The target is KdpE, the OmpR-family two-component response regulator of the KDP operon, from Actinomycetes.

Target sequence, possibly a single domain: MGDLVIDLARKRVAREGTDVRLTPTEWAFLELLARNAGRLVTREQVLREVWGPGYEHESHYLRVYAAQLRRKLEADPARPRHLLTTSGLGYTLEP

Starting nanobody, numbered sequentially rather than by an antibody scheme: DVQLQASGGGSVQAGGSLRLSCVASQNISDEQLMGWYRQVPGSQRERVALILAGYSSYAGSVEGRFTISRDNAKNSIYLQMNNLKPEDSAVYYCRAEFYEDYWGQGTQVTVSS

All structures and outcomes here come from computational prediction, and none from an assay.

The first step is Ser29Thr/Glu31Tyr in CDR1, and what it does, basically, is leave predicted binding as it was. Position 29 has no stable contact with either side chain. Position 31 trades a salt bridge to target Arg71 for packing against target Gln68, and binder Tyr55 loses a backbone hydrogen bond to target Tyr61. The gains and losses may roughly cancel. The starting design remains the reference, the best design so far and the base for the next step.

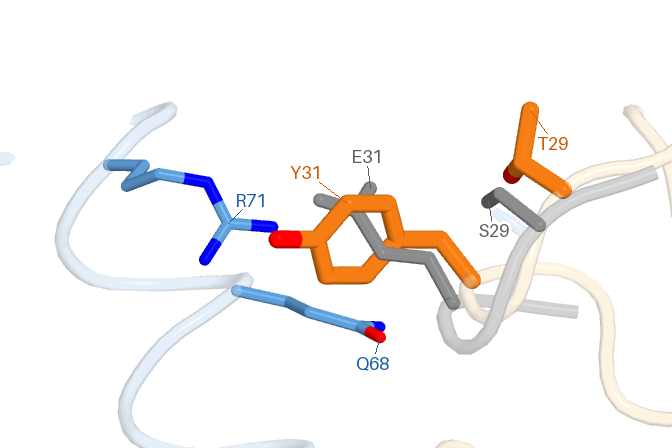
Ser29Thr/Glu31Tyr is shown with target Gln68 and Arg71, with old side chains in gray, new ones in orange and target residues in blue. In every panel, a dashed line is a polar contact in that particular model; the description keeps to bonds found in a majority of the models.

The outcome of Glu31Tyr alone is no appreciable change in modelled engagement of the target. Packing on target Gln68 again takes the place of the salt bridge to Arg71, which suggests that this charge pair is replaceable. The reference is unchanged.

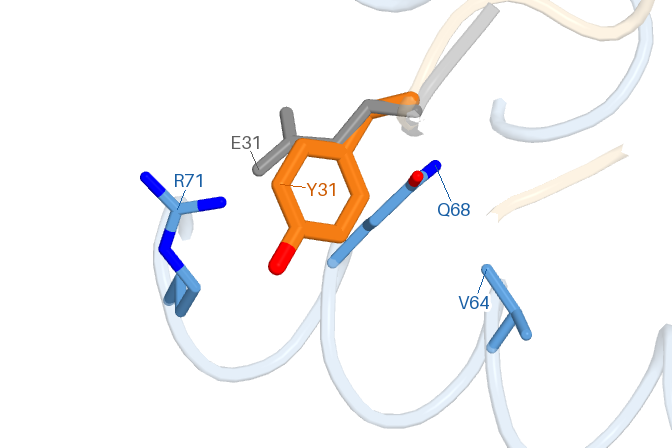
Glu31Tyr is shown with target Val64, Gln68 and Arg71.

The binder is next altered by Glu31Tyr/Leu50Glu, and its predicted grip tightens. In CDR2, Leu50 rests against target Tyr55 and has a backbone hydrogen bond to target Tyr61. Glu50 keeps the packing and hydrogen-bonds to both tyrosines, whose hydroxyls suit a carboxylate. Framework Arg47 gains a salt bridge to target Glu58 and a hydrogen bond to the backbone of target Gly54. Meanwhile, target Tyr61 loses its packing with binder Leu52 and its backbone hydrogen bonds with binder Tyr55 and Ser57. Since Glu31Tyr alone is neutral, Glu50 probably drives the gain. Both replacements enter the reference.

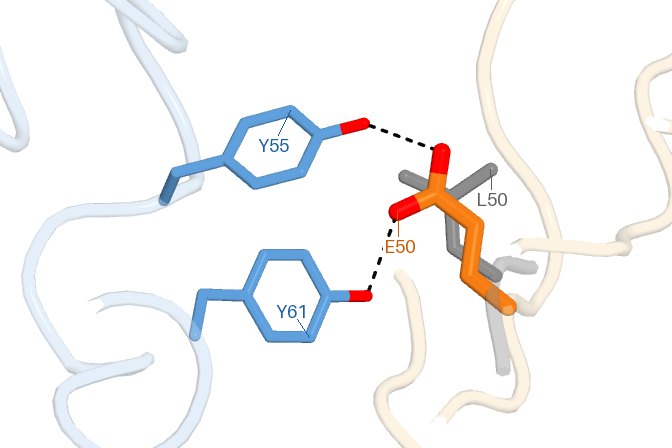
Leu50Glu is shown with target Tyr55 and Tyr61.

Judged against that reference, Gln32Asn/Asp101Leu confers improved predicted binding. Position 32 in CDR1 has no stable contact before or after, and position 101 in CDR3 only grazes target Pro24 in either form. The visible gain is at binder Tyr31, which now settles against target Val64 and Gln68. The effect may be indirect, as contacts at the replaced positions do not explain it. Neither replacement can be credited alone, and both are carried forward.

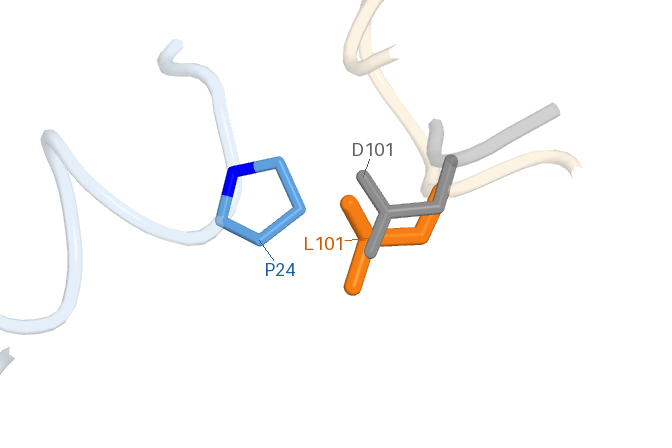
Asp101Leu is shown with target Pro24.

Under Leu52Tyr/Glu97Tyr, computed affinity moves sharply downward. In the reference, Leu52 of CDR2 lies against target Val64 and Tyr65. Glu97 of CDR3 sits on target Thr23 and Pro24 and hydrogen-bonds to Tyr65 and to the side chain and backbone of Thr25. The variant cannot be placed reliably on the target, so its contacts are unknown. A bulky ring could disrupt either site, and the pair is dropped.

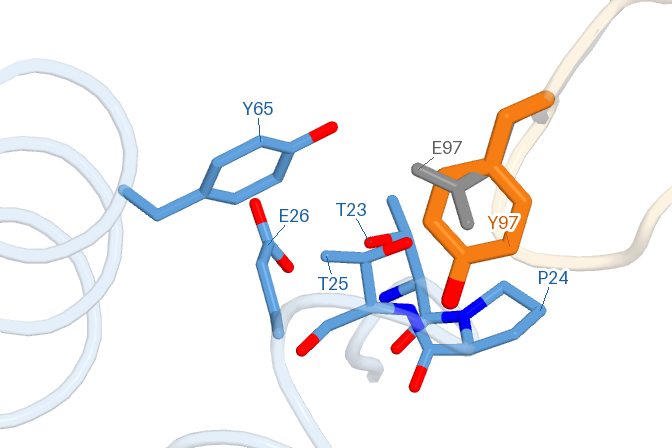
Glu97Tyr, overlaid on the reference pose, is shown with target Thr23, Pro24, Thr25, Glu26 and Tyr65.

What Leu33Trp does is boost predicted binding by a large margin. Leu33 in CDR1 reaches only target Tyr61, whereas tryptophan packs against target Trp51, Tyr55 and Tyr61. The broad indole seems to cover an aromatic patch that leucine is too small to span, outweighing the loss of a hydrogen bond from binder Ser57 to target Tyr61. Trp33 joins the reference.

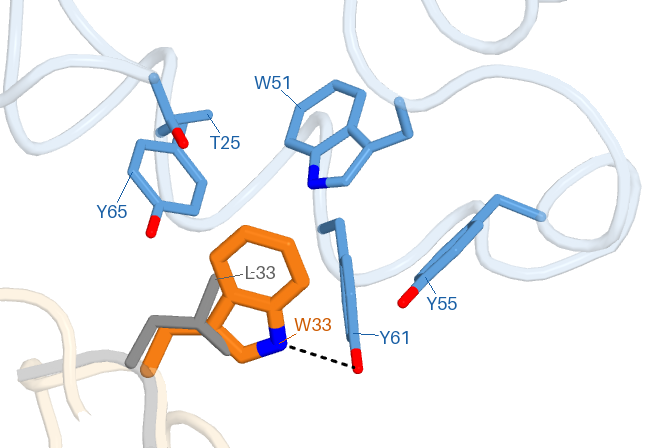
Leu33Trp is shown with target Thr25, Trp51, Tyr55, Tyr61 and Tyr65.

The outcome of Glu97Lys/Phe98Tyr for modelled engagement is a large loss. Binder Glu97 now hydrogen-bonds to target Thr23 as well as Thr25 and Tyr65, while its neighbor Phe98 only brushes target Thr23 and Pro24. No dependable pose emerges for the variant. Lysine cannot accept hydrogen bonds as a carboxylate does, which makes it the likelier cause, though the replacements are not separated. Neither is kept.

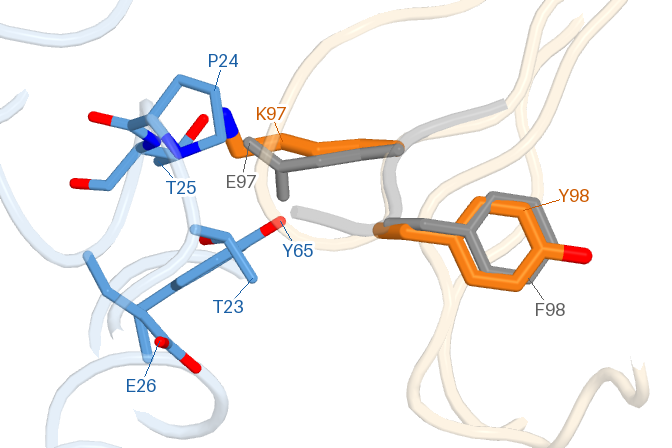
Glu97Lys/Phe98Tyr, overlaid on the reference pose, is shown with target Thr23, Pro24, Thr25, Glu26 and Tyr65.

The binder is altered in CDR2 by Leu52Tyr/Tyr55Asp, and its expected grip loosens. Leu52 contacts target Tyr61, Val64 and Tyr65 in the current reference, and tyrosine gives up the Tyr61 contact. Asp55 preserves the packing on target His60 and adds a salt bridge to target Arg63, but binder Glu97 loses its hydrogen bond to target Tyr65. The larger ring at 52 may disturb the fit by more than the new charge pair repays. The reference stands.

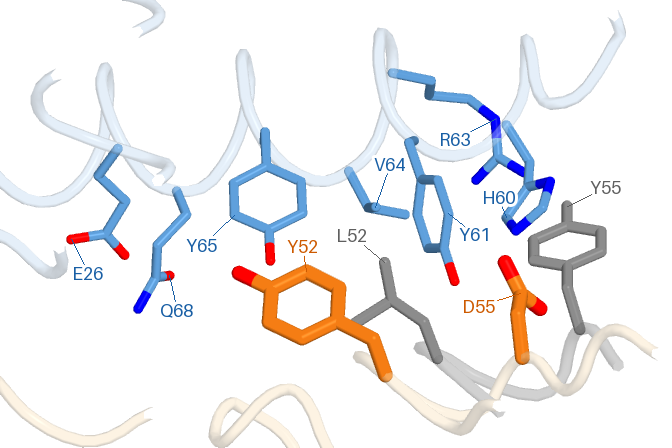
Leu52Tyr/Tyr55Asp is shown with target residues including His60, Tyr61, Arg63, Val64 and Tyr65.

Judged against the reference, Ser57Gly/Glu97Met confers greatly diminished predicted binding. Ser57 in CDR2 hydrogen-bonds to target Glu58, and glycine removes its side chain. Methionine has roughly the reach of glutamate but lacks the oxygens that engage target Thr23, Thr25 and Tyr65. The variant's placement is too uncertain to read contacts from. Lost polar bonding at either position could contribute, and both replacements are discarded.

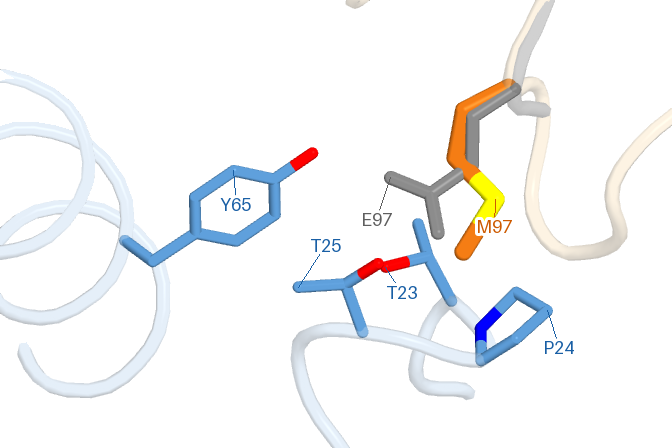
Glu97Met, overlaid on the reference pose, is shown with target Thr23, Pro24, Thr25 and Tyr65.

Under Tyr99Leu/Glu100Gln in CDR3, computed affinity hardly moves. Tyr99 lies along target Arg21, Leu22 and Thr23, while leucine retains only Arg21. Position 100 skims target Pro24 either way. The ring's additional contacts appear to be worth little, and the reference stays as it is.

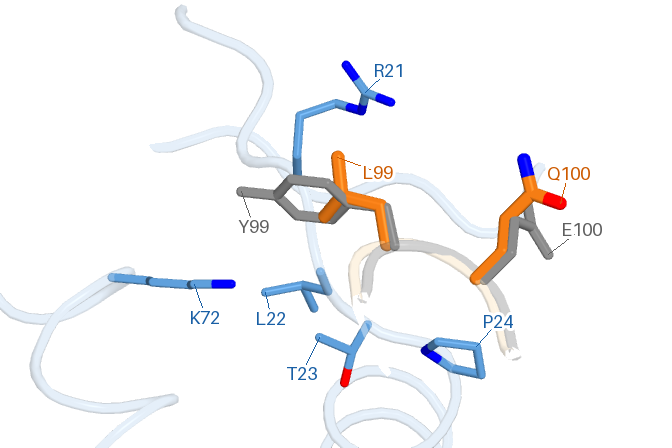
Tyr99Leu/Glu100Gln is shown with target Arg21, Leu22, Thr23, Pro24 and Lys72.

What Tyr31Ala/Tyr55His does is reduce predicted binding. Binder Tyr31 leans on target Gln68, which the short alanine scarcely reaches. Histidine at binder position 55 keeps the tyrosine's contact with target His60. The visible loss is therefore at 31, although a cost from histidine cannot be excluded. The pair is not carried forward.

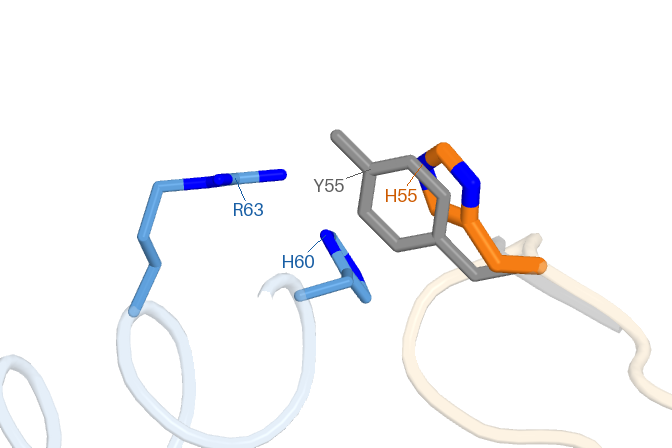
Tyr55His is shown with target His60 and Arg63.

The outcome of Leu52Lys is a steep fall in modelled engagement. Lysine still lies against target Val64 and Tyr65 but no longer meets Tyr61. Beyond that lost contact, it brings a charge to a largely hydrophobic surface with no evident acidic partner, where shedding water is probably costly. The reference keeps Leu52.

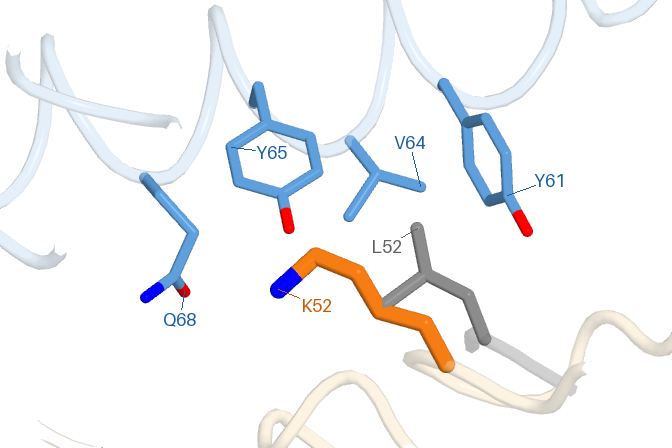
Leu52Lys is shown with target Tyr61, Val64, Tyr65 and Gln68.

The binder is altered by Glu97Gln/Leu101Phe, and its predicted grip becomes far looser. In the reference, Leu101 makes only glancing contact with target Pro24, whereas Glu97 bonds to target Thr23, Thr25 and Tyr65. The variant has no trustworthy pose. Glutamine is nearly the shape of glutamate, but it is neutral and exchanges an acceptor oxygen for a donor group. This suggests that the site needs the carboxylate itself, though Phe101 may share the responsibility. Neither replacement is adopted.

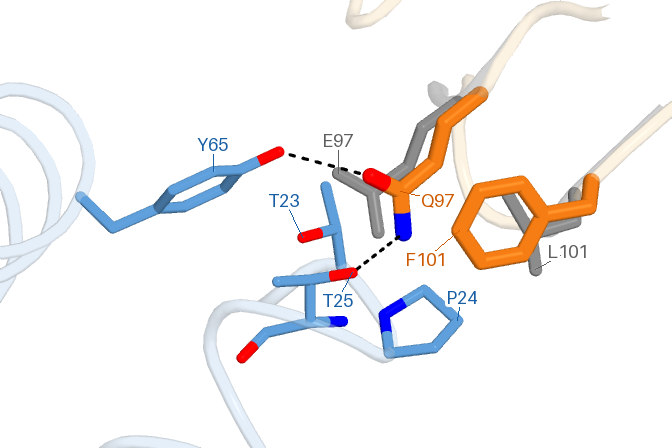
Glu97Gln/Leu101Phe is shown with target Thr23, Pro24, Thr25 and Tyr65.

Judged against the reference, Trp33Asp confers much weaker computed binding. The packing on target Trp51, Tyr55 and Tyr61 disappears, and a hydrogen bond to target Tyr65 forms instead. Together with the gain from leucine to tryptophan, this implies that broad nonpolar coverage matters more here than an added polar bond. Trp33 stays.

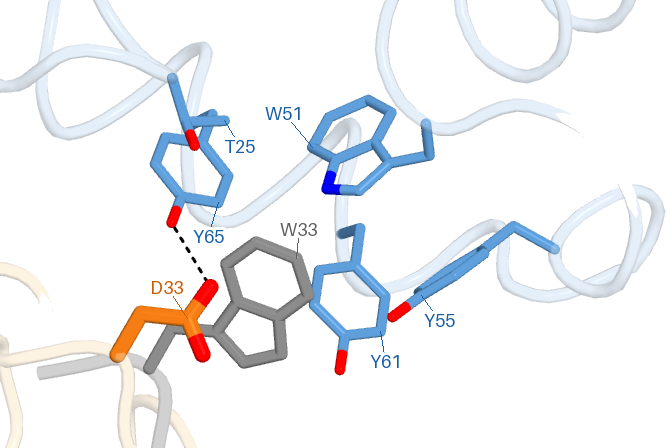
Trp33Asp is shown with target Thr25, Trp51, Tyr55, Tyr61 and Tyr65.

Under Tyr55Ser, the binder's predicted affinity stays about level. Serine contacts target His60 as tyrosine does, so the ring appears dispensable. That tolerance hints that the earlier paired losses involving this position owe more to Leu52Tyr and Tyr31Ala, although aspartate and histidine need not behave like serine. The reference retains its tyrosine.

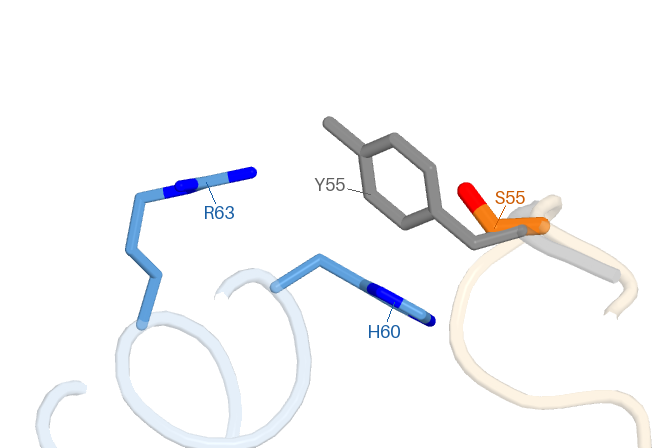
Tyr55Ser is shown with target His60 and Arg63.

What Glu100Gly does, basically, is leave modelled binding where it is. Both residues just brush target Pro24. Unlike nearby Glu97, this CDR3 glutamate makes no hydrogen bond to the target, which may be why its side chain can go without apparent cost. The reference is unchanged.

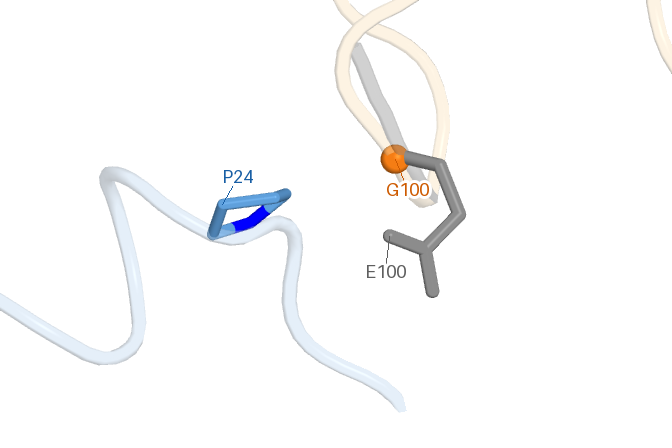
Glu100Gly is shown with target Pro24.

The outcome of Glu50Gln for predicted engagement is a large loss. Glutamine keeps the hydrogen bond to target Tyr55 but loses both the packing on that ring and the bond to target Tyr61. Binder Ser57 regains a hydrogen bond to Tyr61, which does not make up the difference. With leucine and glutamine each faring worse than glutamate, a charged acceptor bridging both tyrosines is the likely requirement. Glu50 stays.

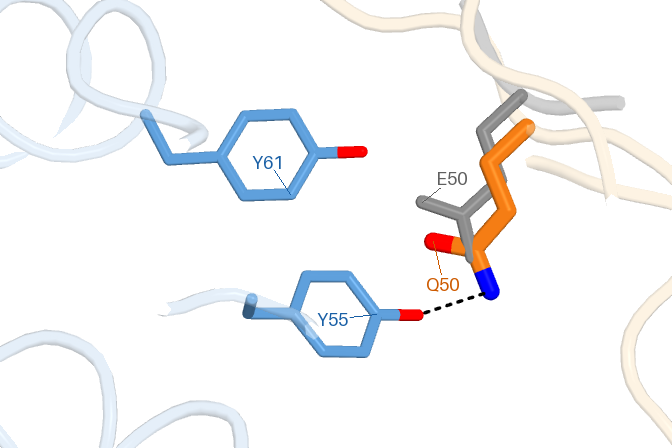
Glu50Gln is shown with target Tyr55 and Tyr61.

The best design overall is the reference reached with Leu33Trp, carrying Glu31Tyr/Gln32Asn/Leu33Trp/Leu50Glu/Asp101Leu. It is predicted to bind far better than the starting nanobody, and its interface is modelled with confidence.

Final sequence: DVQLQASGGGSVQAGGSLRLSCVASQNISDYNWMGWYRQVPGSQRERVAEILAGYSSYAGSVEGRFTISRDNAKNSIYLQMNNLKPEDSAVYYCRAEFYELYWGQGTQVTVSS

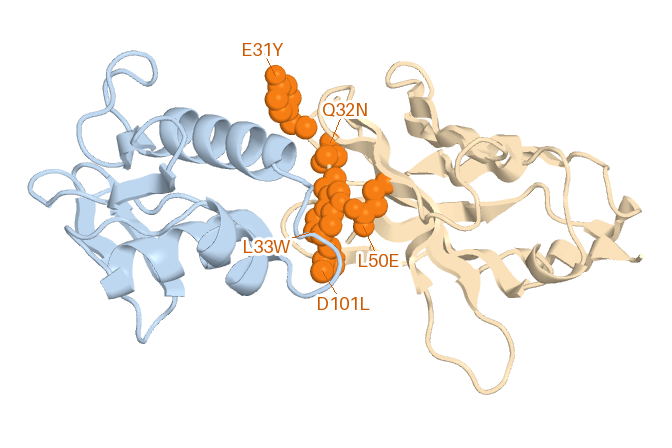
The whole final complex is shown with the target in pale blue, the binder in pale orange and the side chains that differ from the start as orange spheres.

The predictions favor a binder that covers this target's aromatic surface and offers carboxylates to its hydroxyl groups. The clearest preferences, each backed by a single replacement, are a large aromatic at binder position 33 against target Trp51, Tyr55 and Tyr61, glutamate at 50 between target Tyr55 and Tyr61, and a hydrophobic leucine at 52 on target Tyr61, Val64 and Tyr65. Glutamate at 97, bonded to target Thr23, Thr25 and Tyr65, also looks central: every variant without it fares far worse, although each carries a second replacement.

Around this core, the favored design has Tyr31 against target Gln68 and Arg47 paired with target Glu58, while Asn32 and Leu101 help as a pair for unclear reasons. Binder positions 55, 99 and 100 can tolerate smaller side chains. The predictions argue against putting a charge at 33 or 52, against giving up the carboxylate at 50 or 97 even for an amide, and, more tentatively, against enlarging 52 or trimming 31 to alanine.